The target was a DUF2299 domain-containing protein from Archaea.

Target sequence: MVKDKVEKWCSEEGILKEKVDDPNSEFNLVISFPDEAQVLNILQPKGKDYVWIVSRTVVSSEHKERLKKKSAEELENFLWDLRFTLASRPTSFNLQISNGVLEGFTITYRIYSDGLNKHTLMQAIREVHKSRLIVLWKLIHATK

Starting minibinder sequence: QDIEDLFESGNIEEALNVADSLEDAYRRDPNSPENRRELRQMLRVLEAMLRNSDLSSVSEINIAVAISDISEVLFQ

Co-folded model of the target and the binder:
């Protein structure tokens, strides 16, 4: 069973933090990666033959206020730099934007059952984290 | 129109079920302007739900996944 395999692999790596009660999924796990302070979800939507690795980040009020101080041109350049960088990555992304200001972002990766093993799962987790890190570092750099 | 009623009701489980159905319809007939329009409208509703609601962590993640699913279908 996909659930049992994913739970086993996450436990072996010491990253399984919580099993979430989620009626919309066959299973939904919270994992910590790369450290205890950073979390991702691994879930299988009900009736689907794939697993999602999901990272969702809400931009802090402090960072949003710093972004608001930028010109419209600076904000547009920041968002397009994010899009171009993330489009080159194997992960998927969605940016939540209001009045040109980044409000949050989601990084995701989908693994179909015929490609799911411990190696591909751990690789996907690393790729989602790297894409999240790229956004965080670009945001921090832009808001110095 | 039916899709806009989902946003007003705030019923996340129903919204996720409708999103799944619209995605399936689009996959069966991606050349249908109606199917594409409805899926784009569903995307906008899900994005609005993610912004406007004080969502549980579980609901937030499921909406984010649904947005990702629809985005991949629309932009592949």
């Amino acid at each position: 069973m996909v659930k049992d395999k994913v739970e086993k692999w996450c436990s072996e790596e010491g990253i399984l933090k919580e099993k979430v009660d989620d009626p919309n999924s066959e299973f939904n796990l919270v994992i910590s990666f790369p450290d205890e302070a950073q979390v991702l979800n691994i879930l299988q939507p009900k009736g689907k033959d794939y697993v999602w690795i999901v990272s969702r980040t809400v931009v802090s009020s402090e960072h949003k206020e710093r972004l608001k101080k930028k010109s419209a041109e600076e904000l547009e350049n920041f968002l397009w730099d994010l899009r171009f960088t993330l489009a080159s990555r194997p992960t998927s992304f969605n940016l939540q934007i209001s009045n040109g200001v980044l409000e949050g972002f989601t990084i995701t990766y989908r693994i179909y059952s015929d490609g799911l093993n411990k190696h591909t799962l751990m690789q996907a987790i690393r790729e989602v984290h790297k894409s999240r890190l790229i956004v965080l570092w670009k945001l921090i750099h832009a808001t110095k | 129109q039916d899709i806009e009623d989902l946003f007003e009701s705030g019923n996340i489980e129903e919204a996720l079920n409708v999103a799944d159905s619209l995605e399936d319809a689009y996959r069966r007939d991606p050349n249908s302007p109606e199917n594409r329009r409805e899926l784009r409208q569903m995307l906008r509703v899900l994005e609005a739900m993610l912004r406007n609601s004080d969502l549980s962590s579980v609901s937030e993640i499921n909406i984010a996944v649904a947005i990702s699913d629809i985005s991949e279908v629309l932009f592949q």

All structures and binding outcomes described here were computed, with no experimental measurements behind them.

The first variant, V65I+D69K, was disfavored by the calculation relative to its parent, the starting design. On binder helix 4, Val65 had rested against target Leu43 and Trp52, while Asp69 had touched target Trp52, hydrogen-bonded to Tyr50 and formed a salt bridge with Arg110. The variant could not be placed reliably on the target. A lysine facing that arginine probably turned attraction into repulsion, although the larger isoleucine may also have contributed.

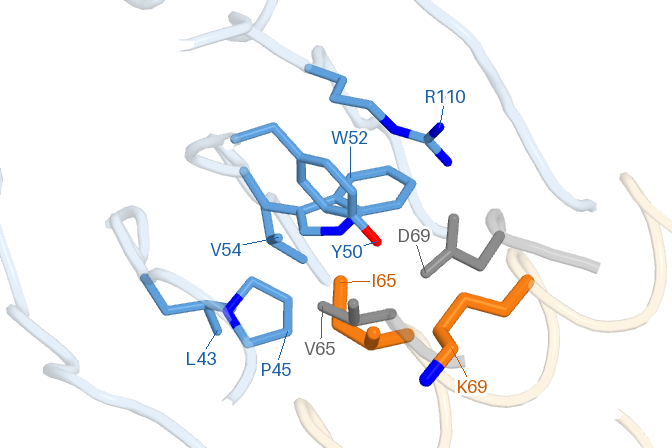
V65I+D69K near target Leu43, Tyr50, Trp52 and Arg110, with old side chains in gray, new ones in orange and target residues in blue. The close-ups each come from a single predicted structure, whose polar contacts are dashed; some don't hold up in repeat predictions, and the text doesn't count them.

V73A improved predicted binding, and this variant became the parent. Neither valine nor alanine at this helix 4 position made a steady contact with the target, and binder Ser68 lost its packing against target Trp52. Alanine generally suits a helix better than valine does, but the contacts did not explain the gain.

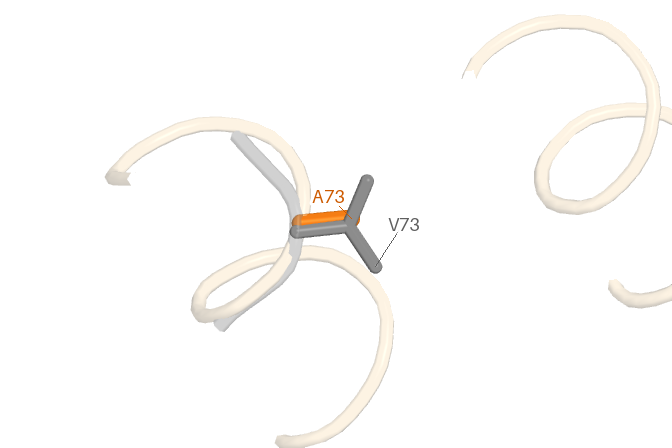
The V73A site, with no target residue near enough to be drawn.

S57R brought a predicted gain and was carried forward. Ser57, on binder helix 4, had lacked a steady partner, whereas the arginine lay against target Arg56 and hydrogen-bonded to its backbone. Binder Ile61 also shifted its packing from target Val54 to Arg56. The longer side chain apparently reached a backbone acceptor that serine could not, which may have outweighed the cost of bringing like charges together.

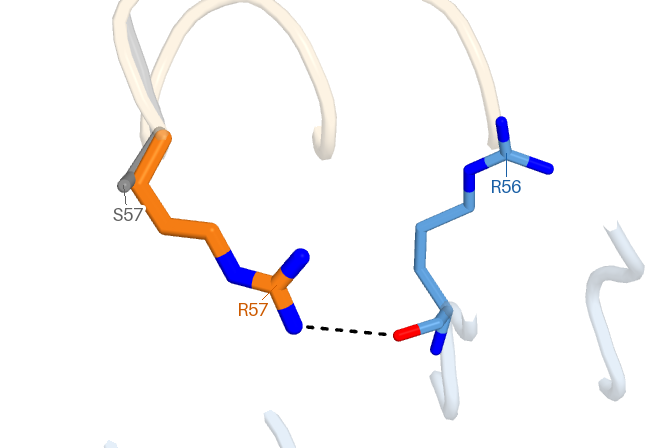
S57R beside target Arg56.

With D20P+E60Y+E72D, predicted binding was greatly reduced. The parent had salt bridges from Asp20 on helix 2 to target Lys48, and from Glu60 and Glu72 on helix 4 to target Arg56 and Arg110, respectively. Binder Glu72 had also hydrogen-bonded to target Ser92. No dependable arrangement emerged for the variant. Lost charges, a shortened acid and a helix-breaking proline were all plausible causes.

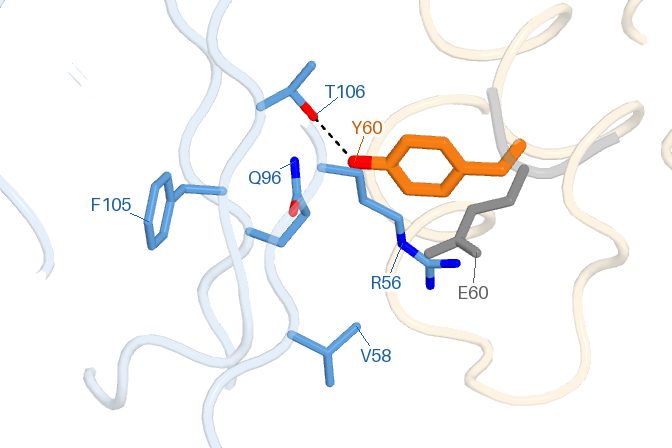
E60Y with target Arg56, Val58, Gln96, Phe105 and Thr106.

The calculation strongly disfavored L50F+R51I+E72D. On binder helix 3, Phe50 kept the leucine's contact with target Arg56 and added Gln96 and Thr106, while position 51 only grazed the target before and after. Binder Asp72 retained the salt bridge to target Arg110 but lost the hydrogen bond to Ser92, and binder Ser71 lost its bond to target Asn94. The shorter acid may have been unable to span its partners, though its effect was not isolated.

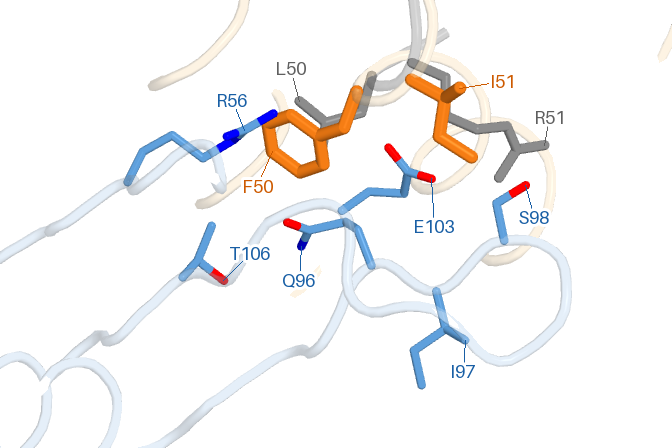
L50F+R51I among target Arg56, Gln96, Ile97, Ser98, Glu103 and Thr106.

S71L made the design less likely to bind, by the model. Ser71 on binder helix 4 had hydrogen-bonded to target Asn94, and leucine merely leaned against that residue. Covering a polar amide with hydrocarbon while removing its bonding partner was probably a poor exchange, even though binder Ile61 regained contact with target Val54.

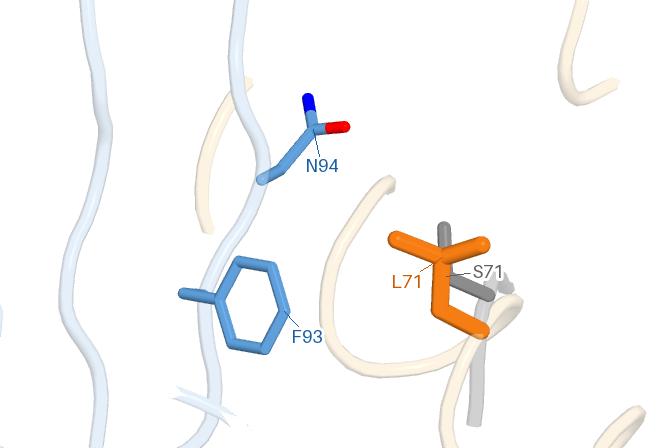
S71L next to target Phe93 and Asn94.

A large predicted loss followed L16F+E60M+A64H. In the parent, Leu16 on helix 2 had brushed target Asn24, Glu60 had paired with target Arg56, and Ala64 on helix 4 had sat against target Thr106. The model found no convincing placement for the variant. Histidine may have been too large for the alanine's space, and methionine could not replace a salt bridge, but the effects could not be separated.

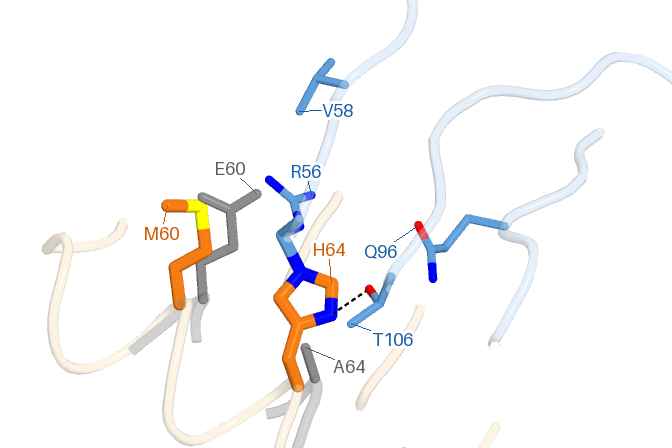
E60M+A64H with target Arg56, Val58, Gln96 and Thr106.

Predicted binding was reduced by L50M+I61L. Binder Met50 stayed against target Arg56 and also reached Gln96. On binder helix 4, Leu61 kept the isoleucine's contact with target Asn41 but exchanged Arg56 for Val54. Meanwhile, binder Glu60 lost its salt bridge to target Arg56, and binder Val65 parted from target Val54. Even these conservative hydrophobic edits seemed able to unsettle their neighbors.

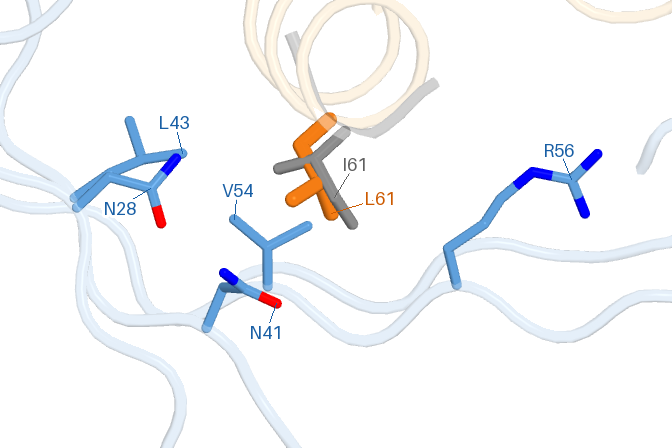
I61L among target Asn28, Asn41, Leu43, Val54 and Arg56.

The variant I67F was much less likely to bind, by the model. Both side chains at this helix 4 position packed against target Asn94, so the ring found no new partner. Elsewhere, binder Leu50 and Ile61 lost contact with target Arg56, as did binder Val65 with target Val54. This suggested that the extra bulk disturbed the seating of the helices on the target's strands.

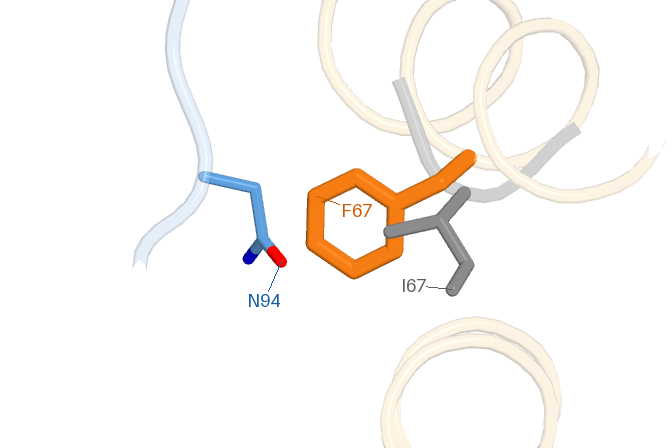
I67F beside target Asn94.

I61V+S68N gave a predicted loss. Ser68 on binder helix 4 had touched target Trp52 and hydrogen-bonded to Asn94 and Thr108. Asparagine kept the bond to target Thr108 and reached the backbone of Thr106, but gave up the Asn94 bond and the Trp52 contact. Binder Val61 touched target Asn41 and Val54 in place of Asn41 and Arg56, and binder Arg57 lost its bond to the target backbone. The new interactions apparently did not repay those surrendered.

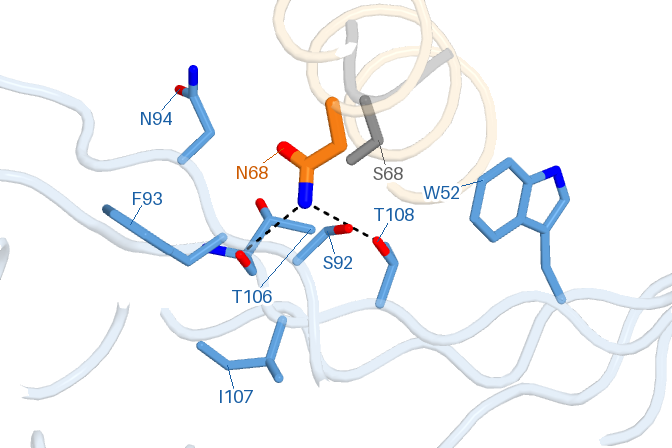
S68N with target Trp52, Asn94, Thr106 and Thr108.

S71T was disfavored by the calculation. Threonine preserved the serine's hydrogen bond to target Asn94, and binder Asp69 gained one to target Tyr50, so the contacts did not account for the result. Taken with S71L, it suggested a preference for a small side chain here, perhaps compounded by threonine's poor fit to helices.

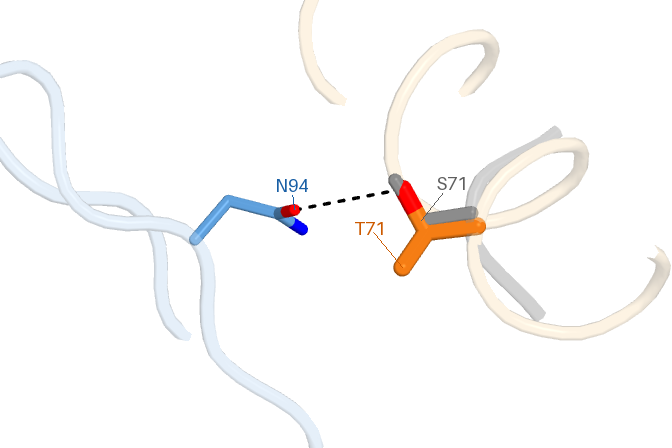
S71T beside target Asn94.

For I67T+E72W, predicted binding fell sharply. The binder adopted a different pose, with Thr67 against target Phe93 instead of Asn94, and Trp72 against target Ala87 and Ser88. The links from binder Glu72 to target Ser92 and Arg110 were gone. They may have helped hold helix 4 in register, although losing the isoleucine's packing could also have moved it.

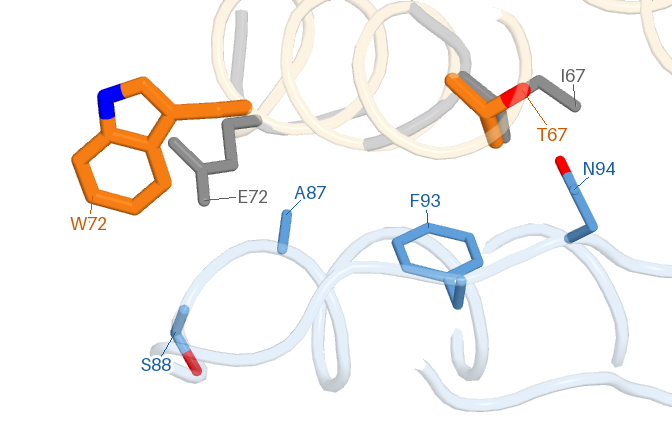
I67T+E72W near target Ala87, Ser88, Phe93 and Asn94, with the parent superimposed on the variant.

N62Y produced a large predicted loss. Asn62 on binder helix 4 had hydrogen-bonded to Asp22 and touched Asn24 in a target loop, whereas tyrosine only lay against Asp22. Farther along the helix, binder Ser71 and Glu72 lost their bonds to target Asn94 and Ser92, and binder Val65 left target Val54. The ring was probably too large to fit beside the loop without displacing the helix.

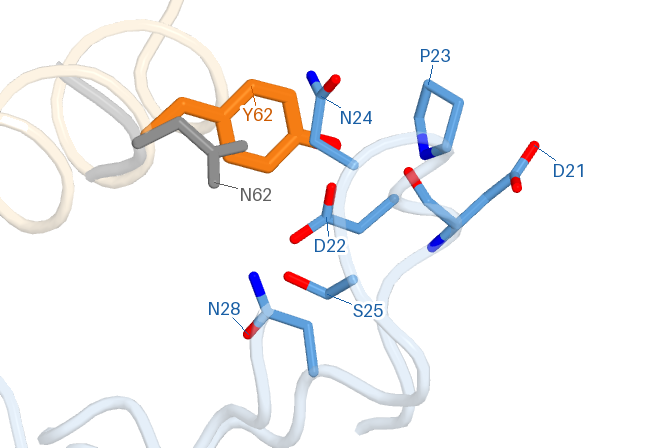
N62Y near target Asp21, Asp22, Pro23, Asn24 and Ser25.

At the same position, N62S reduced predicted binding. Serine made only glancing contact with target Asp22 and Asn24, and seemed too short to reproduce the asparagine's hydrogen bond. The penalty was smaller than with tyrosine, consistent with a local loss that left the rest of the interface intact.

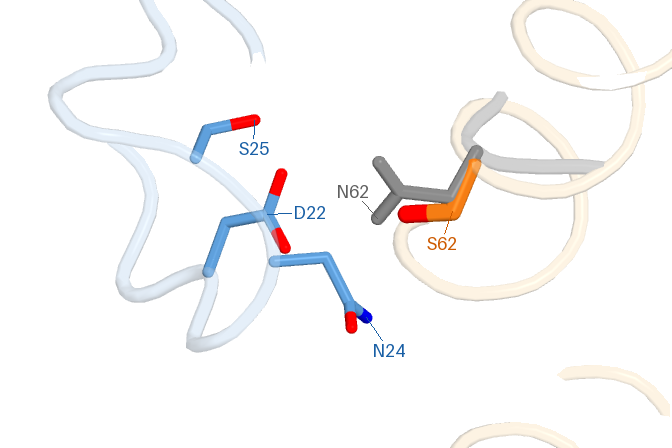
N62S with target Asp22, Asn24 and Ser25.

The calculation favored N52H+D69E, which became the parent. Position 52 on binder helix 3 had no steady target contact in either form. Binder Asp69 had touched target Trp52 and paired with Arg110; glutamate instead packed against and hydrogen-bonded to both Tyr50 and Trp52. Binder Ile61 replaced Val65 against target Val54, and binder Ser71 lost its bond to target Asn94. The glutamate's extra methylene, letting it engage the aromatic residues' polar groups, was the likelier source of the gain, but neither edit was tested alone.

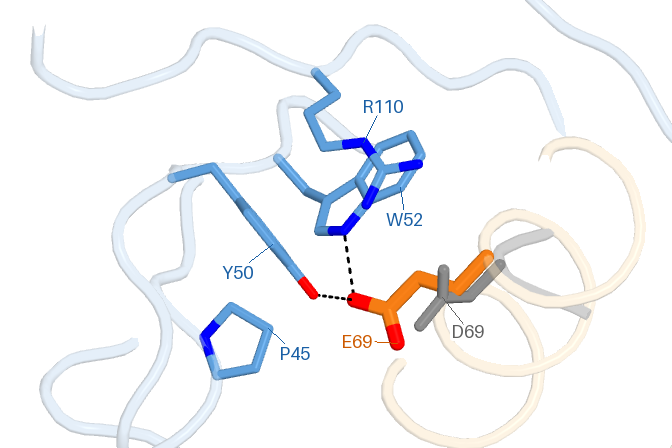
D69E among target Pro45, Tyr50, Trp52 and Arg110.

L16F+R51H+E72S left the design far less likely to bind, by the model. Where the parent's side chains had only skimmed the surface, Phe16 settled against target Asn24 and His51 against target Gln96 and Glu103. Binder Arg27 also ceased to lie near the like charge of target Arg110. However, binder Ser72 offered only a hydrogen bond to target Arg110, replacing the glutamate's salt bridge and its bond to Ser92. That loss plausibly outweighed the added packing.

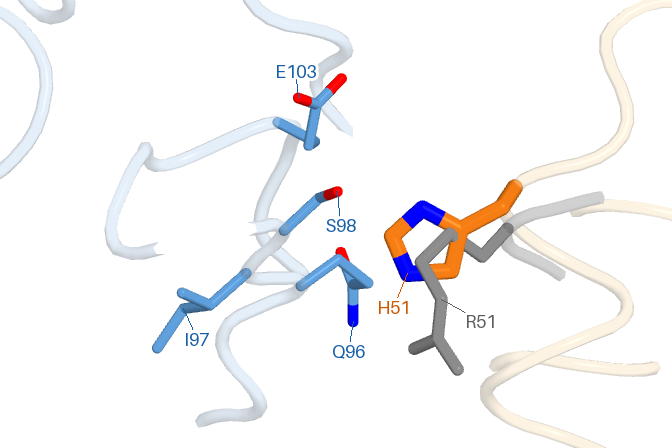
R51H with target Gln96, Ile97, Ser98 and Glu103.

R57D+V58K+I61H was heavily disfavored by the calculation. On the parent's helix 4, Arg57 had bonded to the backbone of target Arg56, Val58 had touched target Asp22, and Ile61 had covered target Asn41 and Val54. The variant's position on the target was too uncertain to assign contacts. Replacing a long donor with a short acid, and hydrophobic side chains with polar ones, probably undermined this end of the helix.

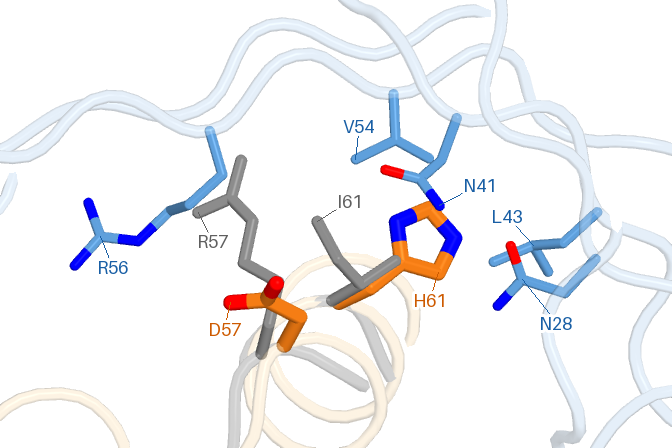
R57D+I61H near target Asn41, Val54 and Arg56, with the variant superimposed on the parent's pose.

Predicted binding was essentially unchanged by N31S+E47Q, and the parent was retained. Position 31 lay in a binder loop, without steady target contact before or after. Glu47 on binder helix 3 had hydrogen-bonded to target Asn94, which glutamine scarcely reached, so that bond appeared to contribute little.

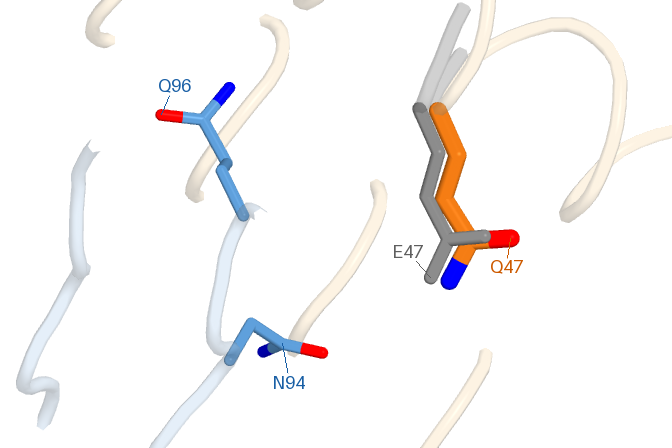
E47Q near target Asn94 and Gln96.

R51I+S53R+D54K improved predicted binding and was kept. Binder Arg51 had only brushed target Gln96 and Ile97, whereas isoleucine packed against Gln96, and binder Leu50 gained a backbone hydrogen bond to target Arg56. Binder loop positions 53 and 54 made no steady target contacts before or after. Helix 3 may have seated better, though the loop's altered charge or shape could also have mattered. R51I had earlier been part of a strongly disfavored variant, a reminder that a combined result need not apply to each edit.

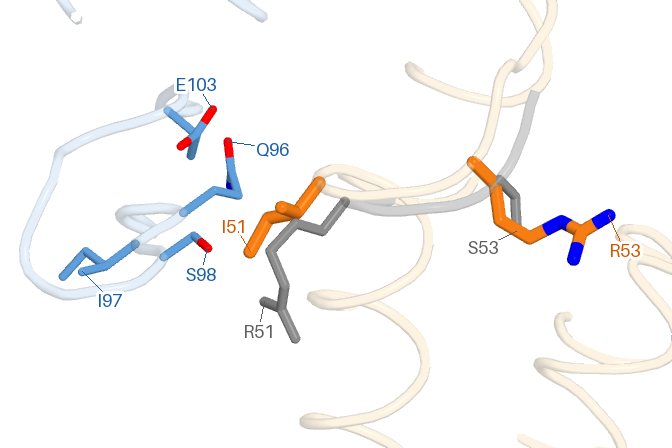
R51I+S53R with target Gln96, Ile97, Ser98 and Glu103.

This last variant was the best overall, carrying R51I+N52H+S53R+D54K+S57R+D69E+V73A. By the model, it was far more likely to bind than the starting design, and its interface was predicted with confidence.

Final minibinder sequence: QDIEDLFESGNIEEALNVADSLEDAYRRDPNSPENRRELRQMLRVLEAMLIHRKLSRVSEINIAVAISEISEALFQ

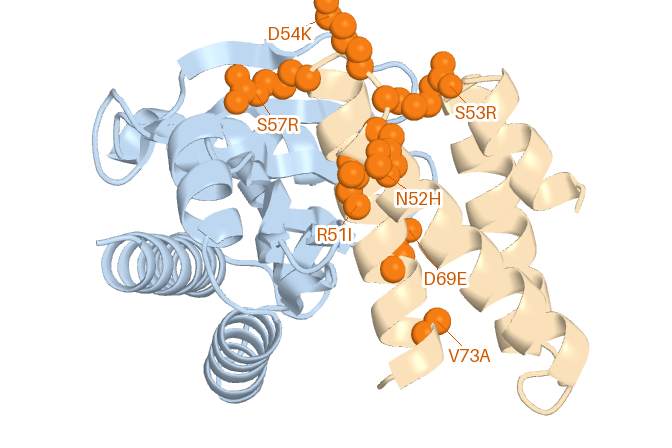
The whole final complex, with the target in pale blue, the binder in pale orange and side chains that differ from the start as orange spheres.

Overall, the predictions favored a binder that laid helix 4 across the target's strands with compact hydrophobic side chains: Ile61 against target Asn41 and Val54, Ala64 against target Thr106, Val65 against target Leu43 and Trp52, and Ile67 against target Asn94. Alongside, binder Leu50 and Ile51 covered target Gln96. Arginine at binder position 57 and alanine at 73 were each favored as single edits, although neither was among the steady contacts of the final complex.

Around this packing, the predictions favored polar side chains of matching length: Asn62 for target Asp22, Ser68 for target Thr108, Glu69 for target Tyr50 and Trp52, Glu72 for target Ser92 and Arg110, and a small serine at binder position 71. Binder Asp20 kept its salt bridge to target Lys48. Every variant that altered binder Glu72 showed a large predicted loss, though each carried other edits too. The clearest things to avoid were aromatic bulk at binder positions 62 and 67, a shorter side chain at 62 and larger ones at 71. Combined edits also cautioned against lysine at 69, histidine at 61 or 64, and removal of the binder's acids at 20 and 60.